The target is a bacterial ABM domain-containing protein: MSHLELSAHMTVRPGCLEGFKRQAAECIRITKEKDTRTLRYDWFISSDGTACEVREAYTGPDGLIEHNLHIFEARARLFRDYADNHFMTVYGEPSQPLLDLLERHAGGHQWFVFLQGLEATPVIPSPVPGNQAPDPSREGGTHGLHDH

The starting design is a 93-residue minibinder: SPFKPRTVDYDLIEDIAKGYDGLTTADLWELADLMMDAIGAAMNFDKAFKAAIDDGDDSEYDSREQDLIDGLEDVKQFLVDKGVPNVELLKLG

Predicted complex (target, then binder):
């Protein structure tokens, strides 16, 4: 099983920041109410209010499809009235149907394959030492966070 | 004004599709693709509608309205072909 991770990127039109915030909140509200497979949907704005990034994660491609069905109208209003220059960054090993969908509808995409990480792969959940069921009597499960 | 705003009820499309247990993951991919096309047609129509109302330039209105009608009909036909019930409830607003 693999989680699908993406980032959305956009610019906020001059003078539109308050409307942008309201429409972004609407997208988030709908996601919270309707999505069943969304693991992350966090919006970040640059310090000068001109650029926004959304960090997204889903249990799989069906979660992204579900999400897009839920927010189609709210997102269309966002880009009609308040934002421009949308594109997606996709991480990992997306399927070709996903890449084709993004190419047709997302204004473009960048794709990055996995290089290396903190052993957060879903196929080998090997916790840091000491992360087994706690037991017996002793100490603090110290800090099993040794280094990654 | 002879120019009318037209909208697609995307929530109703989703409700109809999710209420039917026979759609595969591949079917949902195709539905998403068709709905994204319909949204694109709706955005183009909104632009043509505003040009007609605000600028008196109705040169794109009929064509973009037809594109939107066609986009919704493509969604409806896909759902009908898959056996989804209640597709007749989907109408332009």
């Amino acid at each position: 099983m693999s989680h699908l991770e993406l980032s959305a990127h956009m610019t906020v039109r001059p003078g539109c920041l308050e409307g942008f915030k309201r429409q972004a909140a609407e997208c988030i509200r709908i996601t919270k109410e309707k999505d069943t497979r969304t693991l992350r949907y966090d919006w970040f704005i640059s310090s000068d209010g001109t650029a926004c990034e959304v960090r997204e994660a889903y249990t799989g491609p069906d979660g992204l499809i579900e999400h897009n069905l839920h927010i189609f109208e709210a997102r269309a209003r966002l880009f009609r009235d308040y934002a421009d220059n949308h594109f997606m960054t996709v991480y990992g090993e997306p399927s070709q149907p996903l890449l084709d969908l993004l190419e047709r509808h997302a204004g473009g995409h960048q794709w990055f394959v996995f290089l290396q990480g903190l052993e957060a792969t879903p196929v080998i959940p090997s916790p840091v030492p000491g992360n087994q069921a706690p037991d017996p009597s002793r100490e603090g499960g110290t800090h099993g966070l040794h280094d990654h | 004004s002879p120019f009318k705003p037209r909208t697609v009820d995307y929530d109703l499309i989703e409700d109809i599709a999710k209420g039917y247990d026979g759609l595969t993951t591949a079917d949902l991919w195709e539905l998403a693709d068709l709905m994204m096309d319909a949204i694109g047609a709706a955005m183009n129509f909104d632009k043509a509608f505003k040009a007609a109302i605000d600028d008196g330039d109705d040169s794109e209105y009929d064509s973009r309205e037809q594109d939107l009608i066609d986009g919704l009909e493509d969604v409806k036909q896909f759902l009908v072909d898959k056996g989804v019930p209640n597709v007749e409830l989907l109408k332009l607003g």

The site on the target is mostly helical. One stretch presents hydrophobic Ile65, Leu69, Phe72 and Ala76 among polar Asn68, His70, Glu73, Arg75 and Arg80. A second contributes Pro97, Leu98, Leu101, Arg104 and His105.

All structures and binding outcomes here are computed, not measured. Each variant is made from the best design so far, called the baseline, and its edits are carried forward only if it improves on that design.

## Variant 1: E14V/A32L

Q: If we introduce E14V/A32L, should we expect the binder to improve?

A: Yes, a large improvement is predicted, and this becomes the baseline. The starting design cannot be placed reliably on the target. Now Val14, in the binder's first helix, rests on target Leu69, while Leu32, in its second, packs against target Asn68, Phe72 and Leu101. Removing a charge and adding nonpolar bulk both plausibly suit this hydrophobic surface, though their contributions cannot be separated.

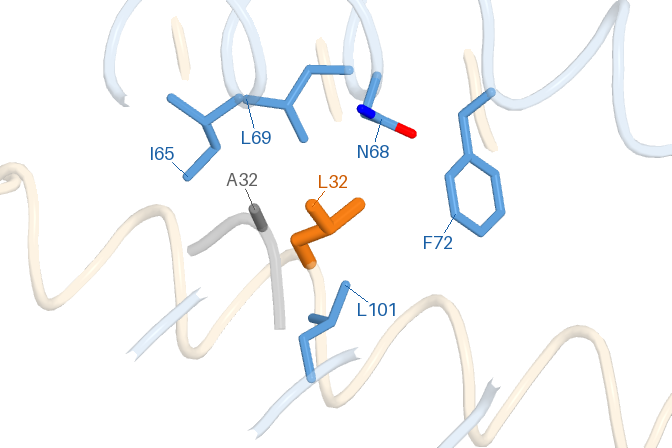
A32L, with the old side chain in gray, the new in orange, and target Ile65, Asn68, Leu69, Phe72 and Leu101 in blue. The close-ups each come from a single predicted structure, whose polar contacts are dashed; a bond that most other predictions lack is treated as absent in the text.

## Variant 2: D11S/L32D

Q: Should I expect D11S/L32D to boost binding?

A: No, expect a decline. Binder Ser11 hydrogen-bonds to target Glu73, but Asp32 trades leucine's contacts for target Ile65 and a salt bridge with Arg75. Binder Met36 also leaves target Leu101. A short, charged side chain probably fills the hydrophobic patch poorly, although D11S may share the blame.

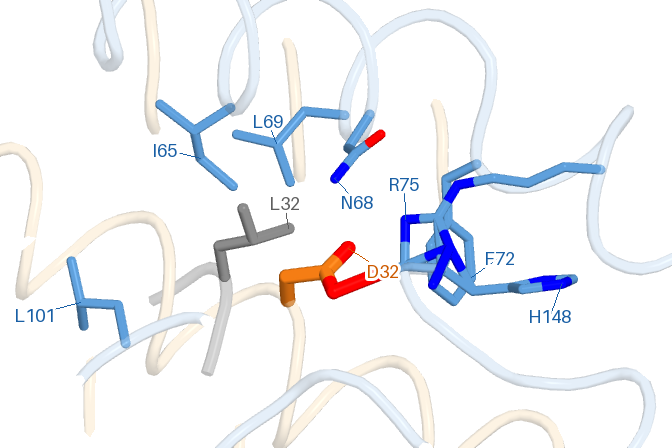
L32D among target residues including Ile65, Phe72, Arg75 and Leu101.

## Variant 3: D37S

Q: How does the D37S variant bind compared with the baseline?

A: It is predicted to bind about as well. Asp37, in the binder's second helix, forms a salt bridge with target Arg104, whereas serine only grazes His105. Binder Met35 gains contact with target Leu69. The bridge seems dispensable, perhaps because binder Asp33 pairs with the same arginine.

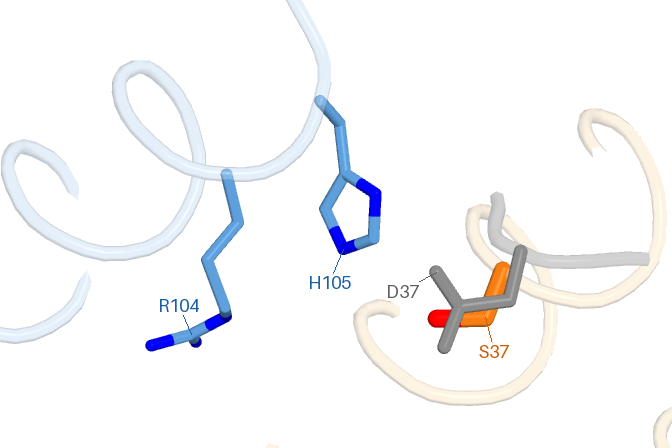
D37S beside target Arg104 and His105.

## Variant 4: D33E

Q: If we introduce D33E, should we expect a better binder?

A: No, a decline is predicted. Asp33, in the binder's second helix, packs against target Leu101 and His105, hydrogen-bonds to His105 and forms a salt bridge with Arg104. Glutamate, one carbon longer, keeps only the bridge. Preserving the charge does not preserve the fit, though the lost contacts may not be the whole explanation.

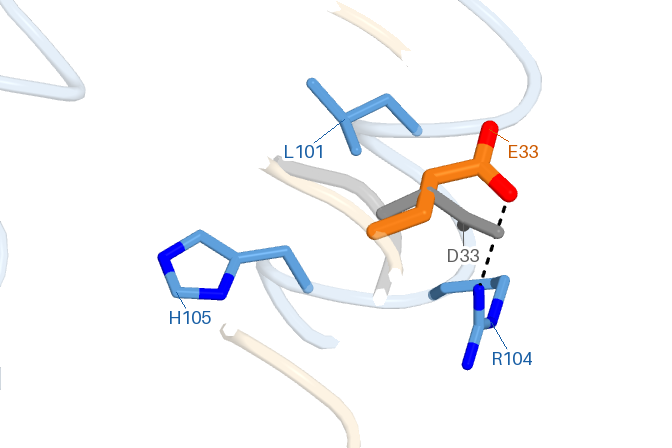
D33E with target Leu101, Arg104 and His105.

## Variant 5: L32F

Q: Should I expect L32F to strengthen binding?

A: No, expect essentially no change. Binder Phe32 keeps leucine's partners and also reaches target Ile65 and Leu69. Nearby binder residues gain packing too, but Tyr10 and Asp11 lose their backbone hydrogen bonds to target Glu73. The patch appears to have room for a ring, with gains there possibly offset by those losses.

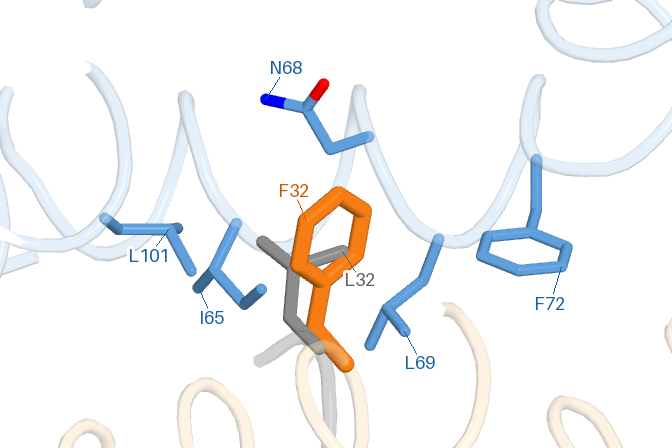
L32F amid target Ile65, Asn68, Leu69, Phe72 and Leu101.

## Variant 6: L32K/D33Y

Q: How does L32K/D33Y compare with the baseline in binding?

A: Modelled binding is about the same, though the pose shifts. Binder Lys32 lies along target Ile65, Leu69 and Phe72, hydrogen-bonds to Asn68 and pairs with Asp147, despite nearby Arg75. Its long hydrocarbon stem may stand in for leucine. Binder Tyr33 retains only packing on target His105, while binder Glu30 picks up a salt bridge with target Arg104.

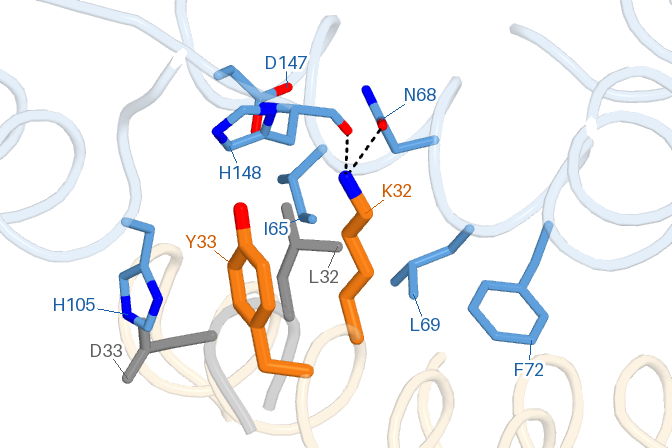
L32K/D33Y with target residues including Asn68, Phe72, His105 and Asp147.

## Variant 7: Y10I/K18Q

Q: If we make Y10I/K18Q, should we expect an improvement?

A: No, expect a large decline. In the binder's first helix, Ile10 still touches target Phe72 and Glu73, but both it and binder Asp11 lack the earlier backbone hydrogen bonds to Glu73. Binder Gln18 loses lysine's hydrogen bond to target His70. The helix seems loosened at two points, and either edit could be responsible.

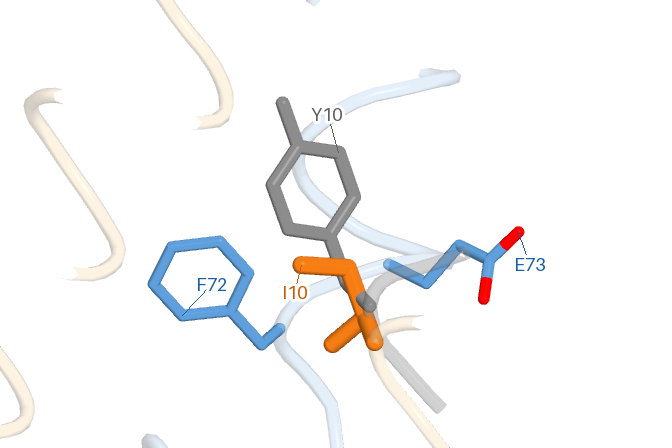
Y10I next to target Phe72 and Glu73.

## Variant 8: V14Y

Q: Should I expect a boost in binding from V14Y?

A: No, a steep drop is predicted. Binder Tyr14 reaches target His70 as well as Leu69, and binder Met35 and Met43 gain contacts. However, binder Tyr10 and Asp11 lose their backbone hydrogen bonds to target Glu73. The bulky ring may push the first helix out of the position that compact valine allows.

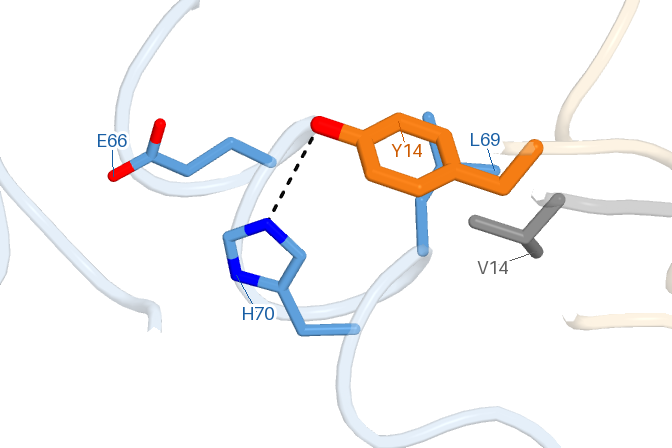
V14Y near target Glu66, Leu69 and His70.

## Variant 9: D9K/Y10I

Q: How does the D9K/Y10I variant bind relative to the baseline?

A: It is predicted to bind much more weakly. Asp9, in a binder loop, sits near the like charge of target Glu73, yet lysine there finds no lasting partner. Binder Ile10 again lacks the backbone hydrogen bond to Glu73. Suspicion falls on Y10I, shared with variant 7, although it is not tested alone.

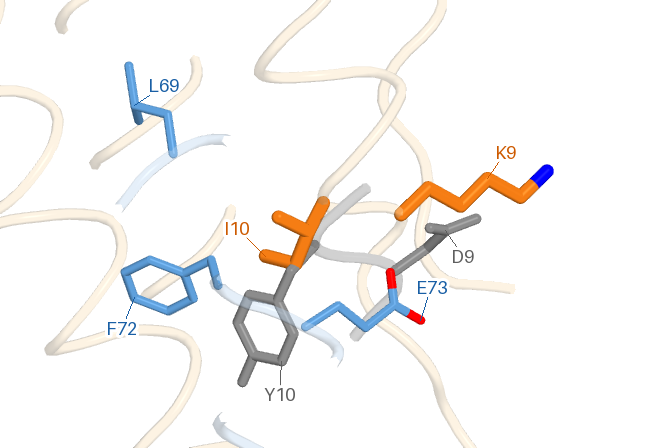
D9K/Y10I with target Leu69, Phe72 and Glu73.

## Variant 10: D46R

Q: If we introduce D46R, should we expect the binder to improve?

A: No, expect no meaningful change. Asp46, far along the binder's second helix, only brushes target Arg80. Arginine packs against that residue and forms a salt bridge with target Asp81, but also brings two positive charges together. Attraction and repulsion may cancel at this edge of the site.

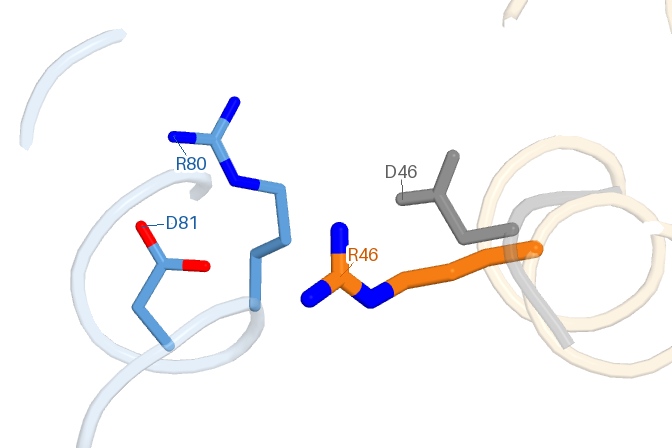
D46R beside target Arg80 and Asp81.

## Variant 11: L32N/D37T

Q: Should I expect L32N/D37T to boost binding?

A: No, weaker binding is predicted. Binder Asn32 touches target Ile65 in place of Asn68, Phe72 and Leu101, and binder Met36 loses Leu101 too. Binder Thr37 gives up the bridge to target Arg104. Since variant 3 tolerates that loss, the short, polar asparagine is the likelier cause.

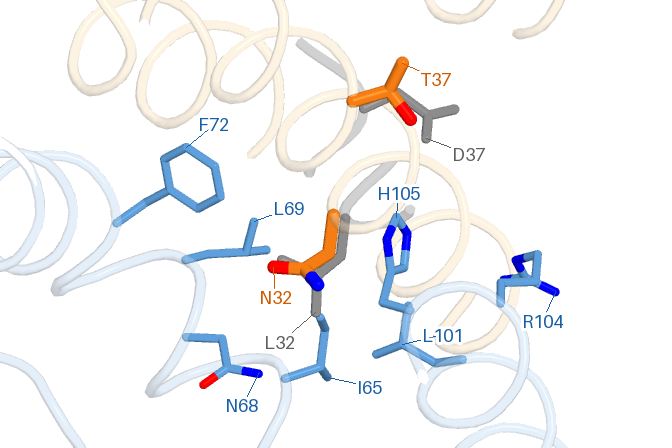
L32N/D37T with target residues including Ile65, Phe72, Leu101 and Arg104.

## Variant 12: I39N

Q: How does the I39N variant bind compared with the baseline?

A: It is predicted to bind more tightly, so I39N joins E14V/A32L in the baseline. Ile39, in the binder's second helix, contacts target Phe72 and Ala76. Asparagine keeps only Phe72, while binder Tyr10 now reaches Ala76. The edit may leave the tyrosine more room to settle, since no new hydrogen bond appears to explain the gain.

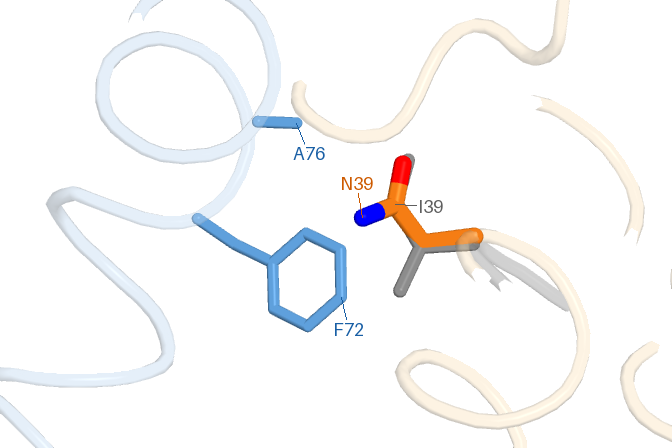
I39N with target Phe72 and Ala76.

## Variant 13: L32M/D37T

Q: If we make L32M/D37T, should we expect a better binder?

A: No, predicted binding stays about level. Binder Met32 covers target Asn68, Leu69, Phe72 and Leu101, as leucine does in this baseline, and adds Ile65. Binder Thr37 again forgoes the bridge to target Arg104. Flexible, nonpolar methionine seems an adequate substitute, which further implicates asparagine in variant 11.

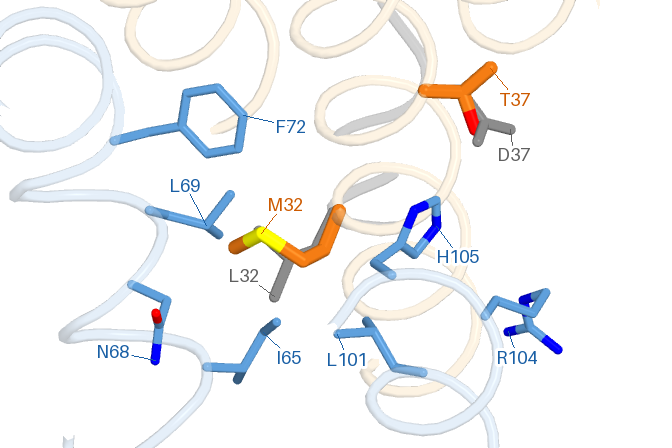
L32M/D37T among target residues including Ile65, Leu69, Phe72 and Arg104.

## Variant 14: Y10R/D11E

Q: Should I expect Y10R/D11E to tighten binding?

A: No, expect a decline. Binder Arg10 keeps tyrosine's packing partners and forms a salt bridge with target Glu73, but approaches the positive Arg80. Both edited positions lose their backbone hydrogen bonds to Glu73, and binder Leu32 slips off target Leu101. The new charge pair apparently cannot cover these costs.

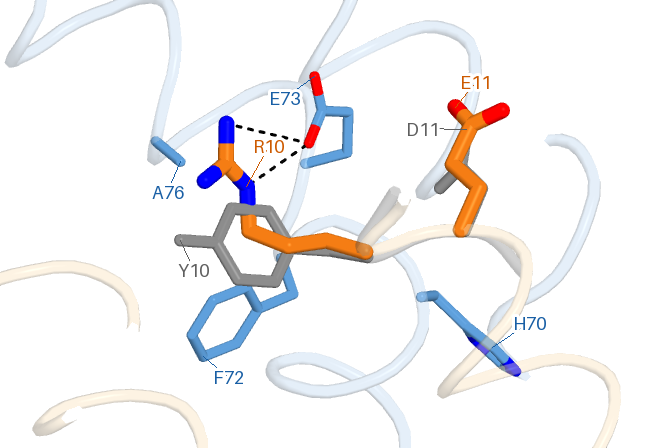
Y10R/D11E near target His70, Phe72, Glu73 and Ala76.

## Variant 15: D33S

Q: How does D33S compare with the baseline in binding?

A: It is modelled to bind much as the baseline does. Binder Ser33 hydrogen-bonds to and packs against target Arg104, giving up the salt bridge and the contacts with Leu101 and His105. Binder Trp29 gains target Pro61. Aspartate's contacts thus look replaceable, and their loss alone does not explain why glutamate fares worse.

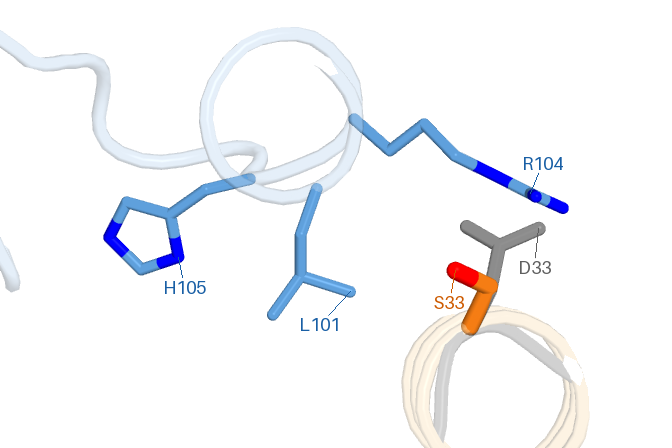
D33S beside target Leu101, Arg104 and His105.

## Variant 16: Y10I/M35W

Q: If we introduce Y10I/M35W, should we expect an improvement?

A: No, a large decline is predicted. Binder Ile10 loses target Phe72, Ala76 and the backbone hydrogen bond to Glu73. In the second helix, Trp35 adds target Leu69 to methionine's contact with Phe72, but binder Leu32 loses Phe72. Tryptophan may crowd its neighbor, though Y10I is again a suspect.

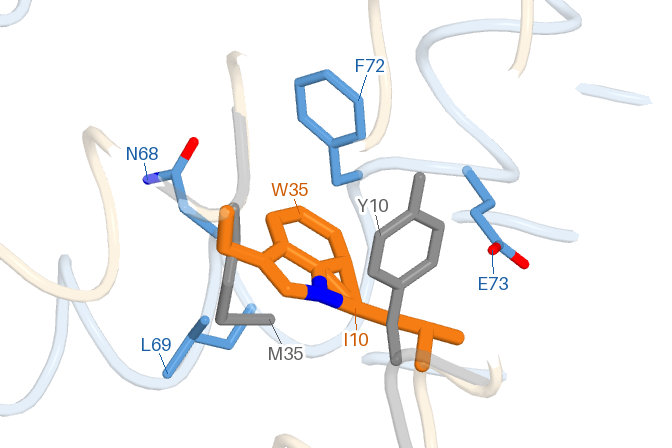
Y10I/M35W, with the old binder laid onto the new pose, near target Asn68, Leu69, Phe72 and Glu73.

## Variant 17: D11Q

Q: Should I expect D11Q to boost binding?

A: No, expect about the same binding. Glutamine at binder position 11 removes a negative charge near target Glu73 and loses the packing there, while keeping the backbone hydrogen bond. Relief of repulsion may balance the lost packing, or this side chain may simply matter little.

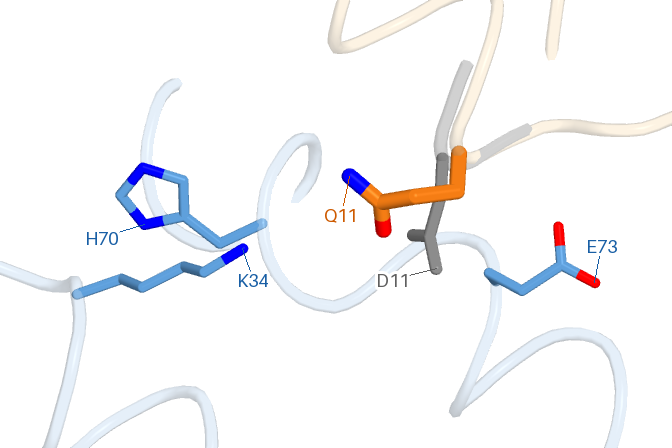
D11Q with target Lys34, His70 and Glu73.

## Variant 18: Y10V/D11S

Q: How does the Y10V/D11S variant bind relative to the baseline?

A: Its predicted binding is far weaker. Binder Val10 touches target Phe72 and Glu73 but loses Ala76 and the backbone hydrogen bond. Binder Ser11 hydrogen-bonds to Glu73, while binder Lys18 stops packing against target His70. Like isoleucine, valine branches close to the backbone and lacks tyrosine's reach, which may explain the similar outcome.

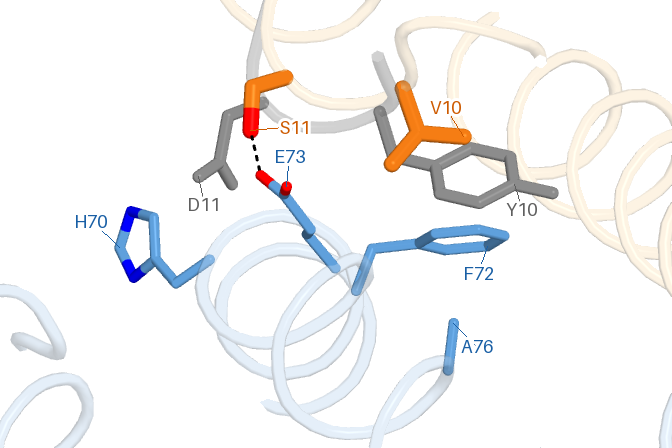
Y10V/D11S beside target His70, Phe72, Glu73 and Ala76.

## What the target wants

The best design carries E14V/A32L/I39N and has a confidently modelled interface, with predicted binding far better than the start. Its sequence is: SPFKPRTVDYDLIVDIAKGYDGLTTADLWELLDLMMDANGAAMNFDKAFKAAIDDGDDSEYDSREQDLIDGLEDVKQFLVDKGVPNVELLKLG

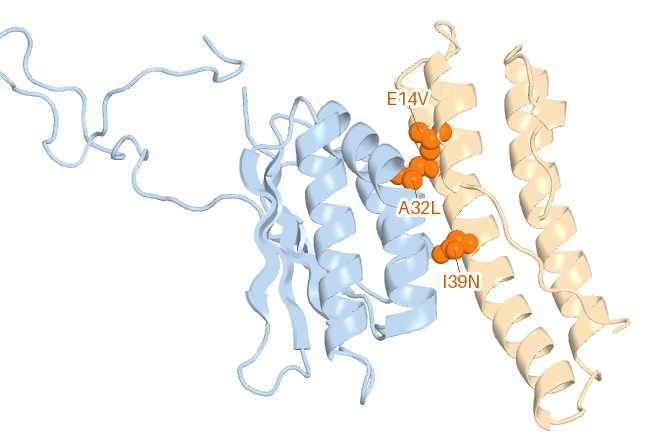
The whole final complex, with the target pale blue, the binder pale orange and the side chains of E14V/A32L/I39N as orange spheres.

The predictions favor a nonpolar face on the binder's second helix, where Leu28, Trp29, Leu32, Met35 and Met36 cover the target patch around Ile65, Leu69, Phe72 and Leu101. Binder position 32 appears to need a sizeable hydrocarbon surface. Leucine and phenylalanine serve, as do methionine and even lysine alongside other edits, whereas variants with short, polar aspartate or asparagine decline. At position 39, asparagine is preferred to isoleucine.

On the binder's first helix, the predictions favor compact valine at 14 and tyrosine at 10, with backbone hydrogen bonds to target Glu73 and with binder Lys18 against target His70. Every variant replacing Tyr10 declines, most sharply with isoleucine or valine, although each carries a second edit. Tyrosine at 14 is also best avoided.

Elsewhere on the binder, position 33 accepts aspartate or serine but disfavors glutamate, and losing a salt bridge at 37 or adding one at 46 changes little. Overall, the predictions favor keeping the hydrophobic patch covered and Tyr10 seated over adding charge pairs around the rim.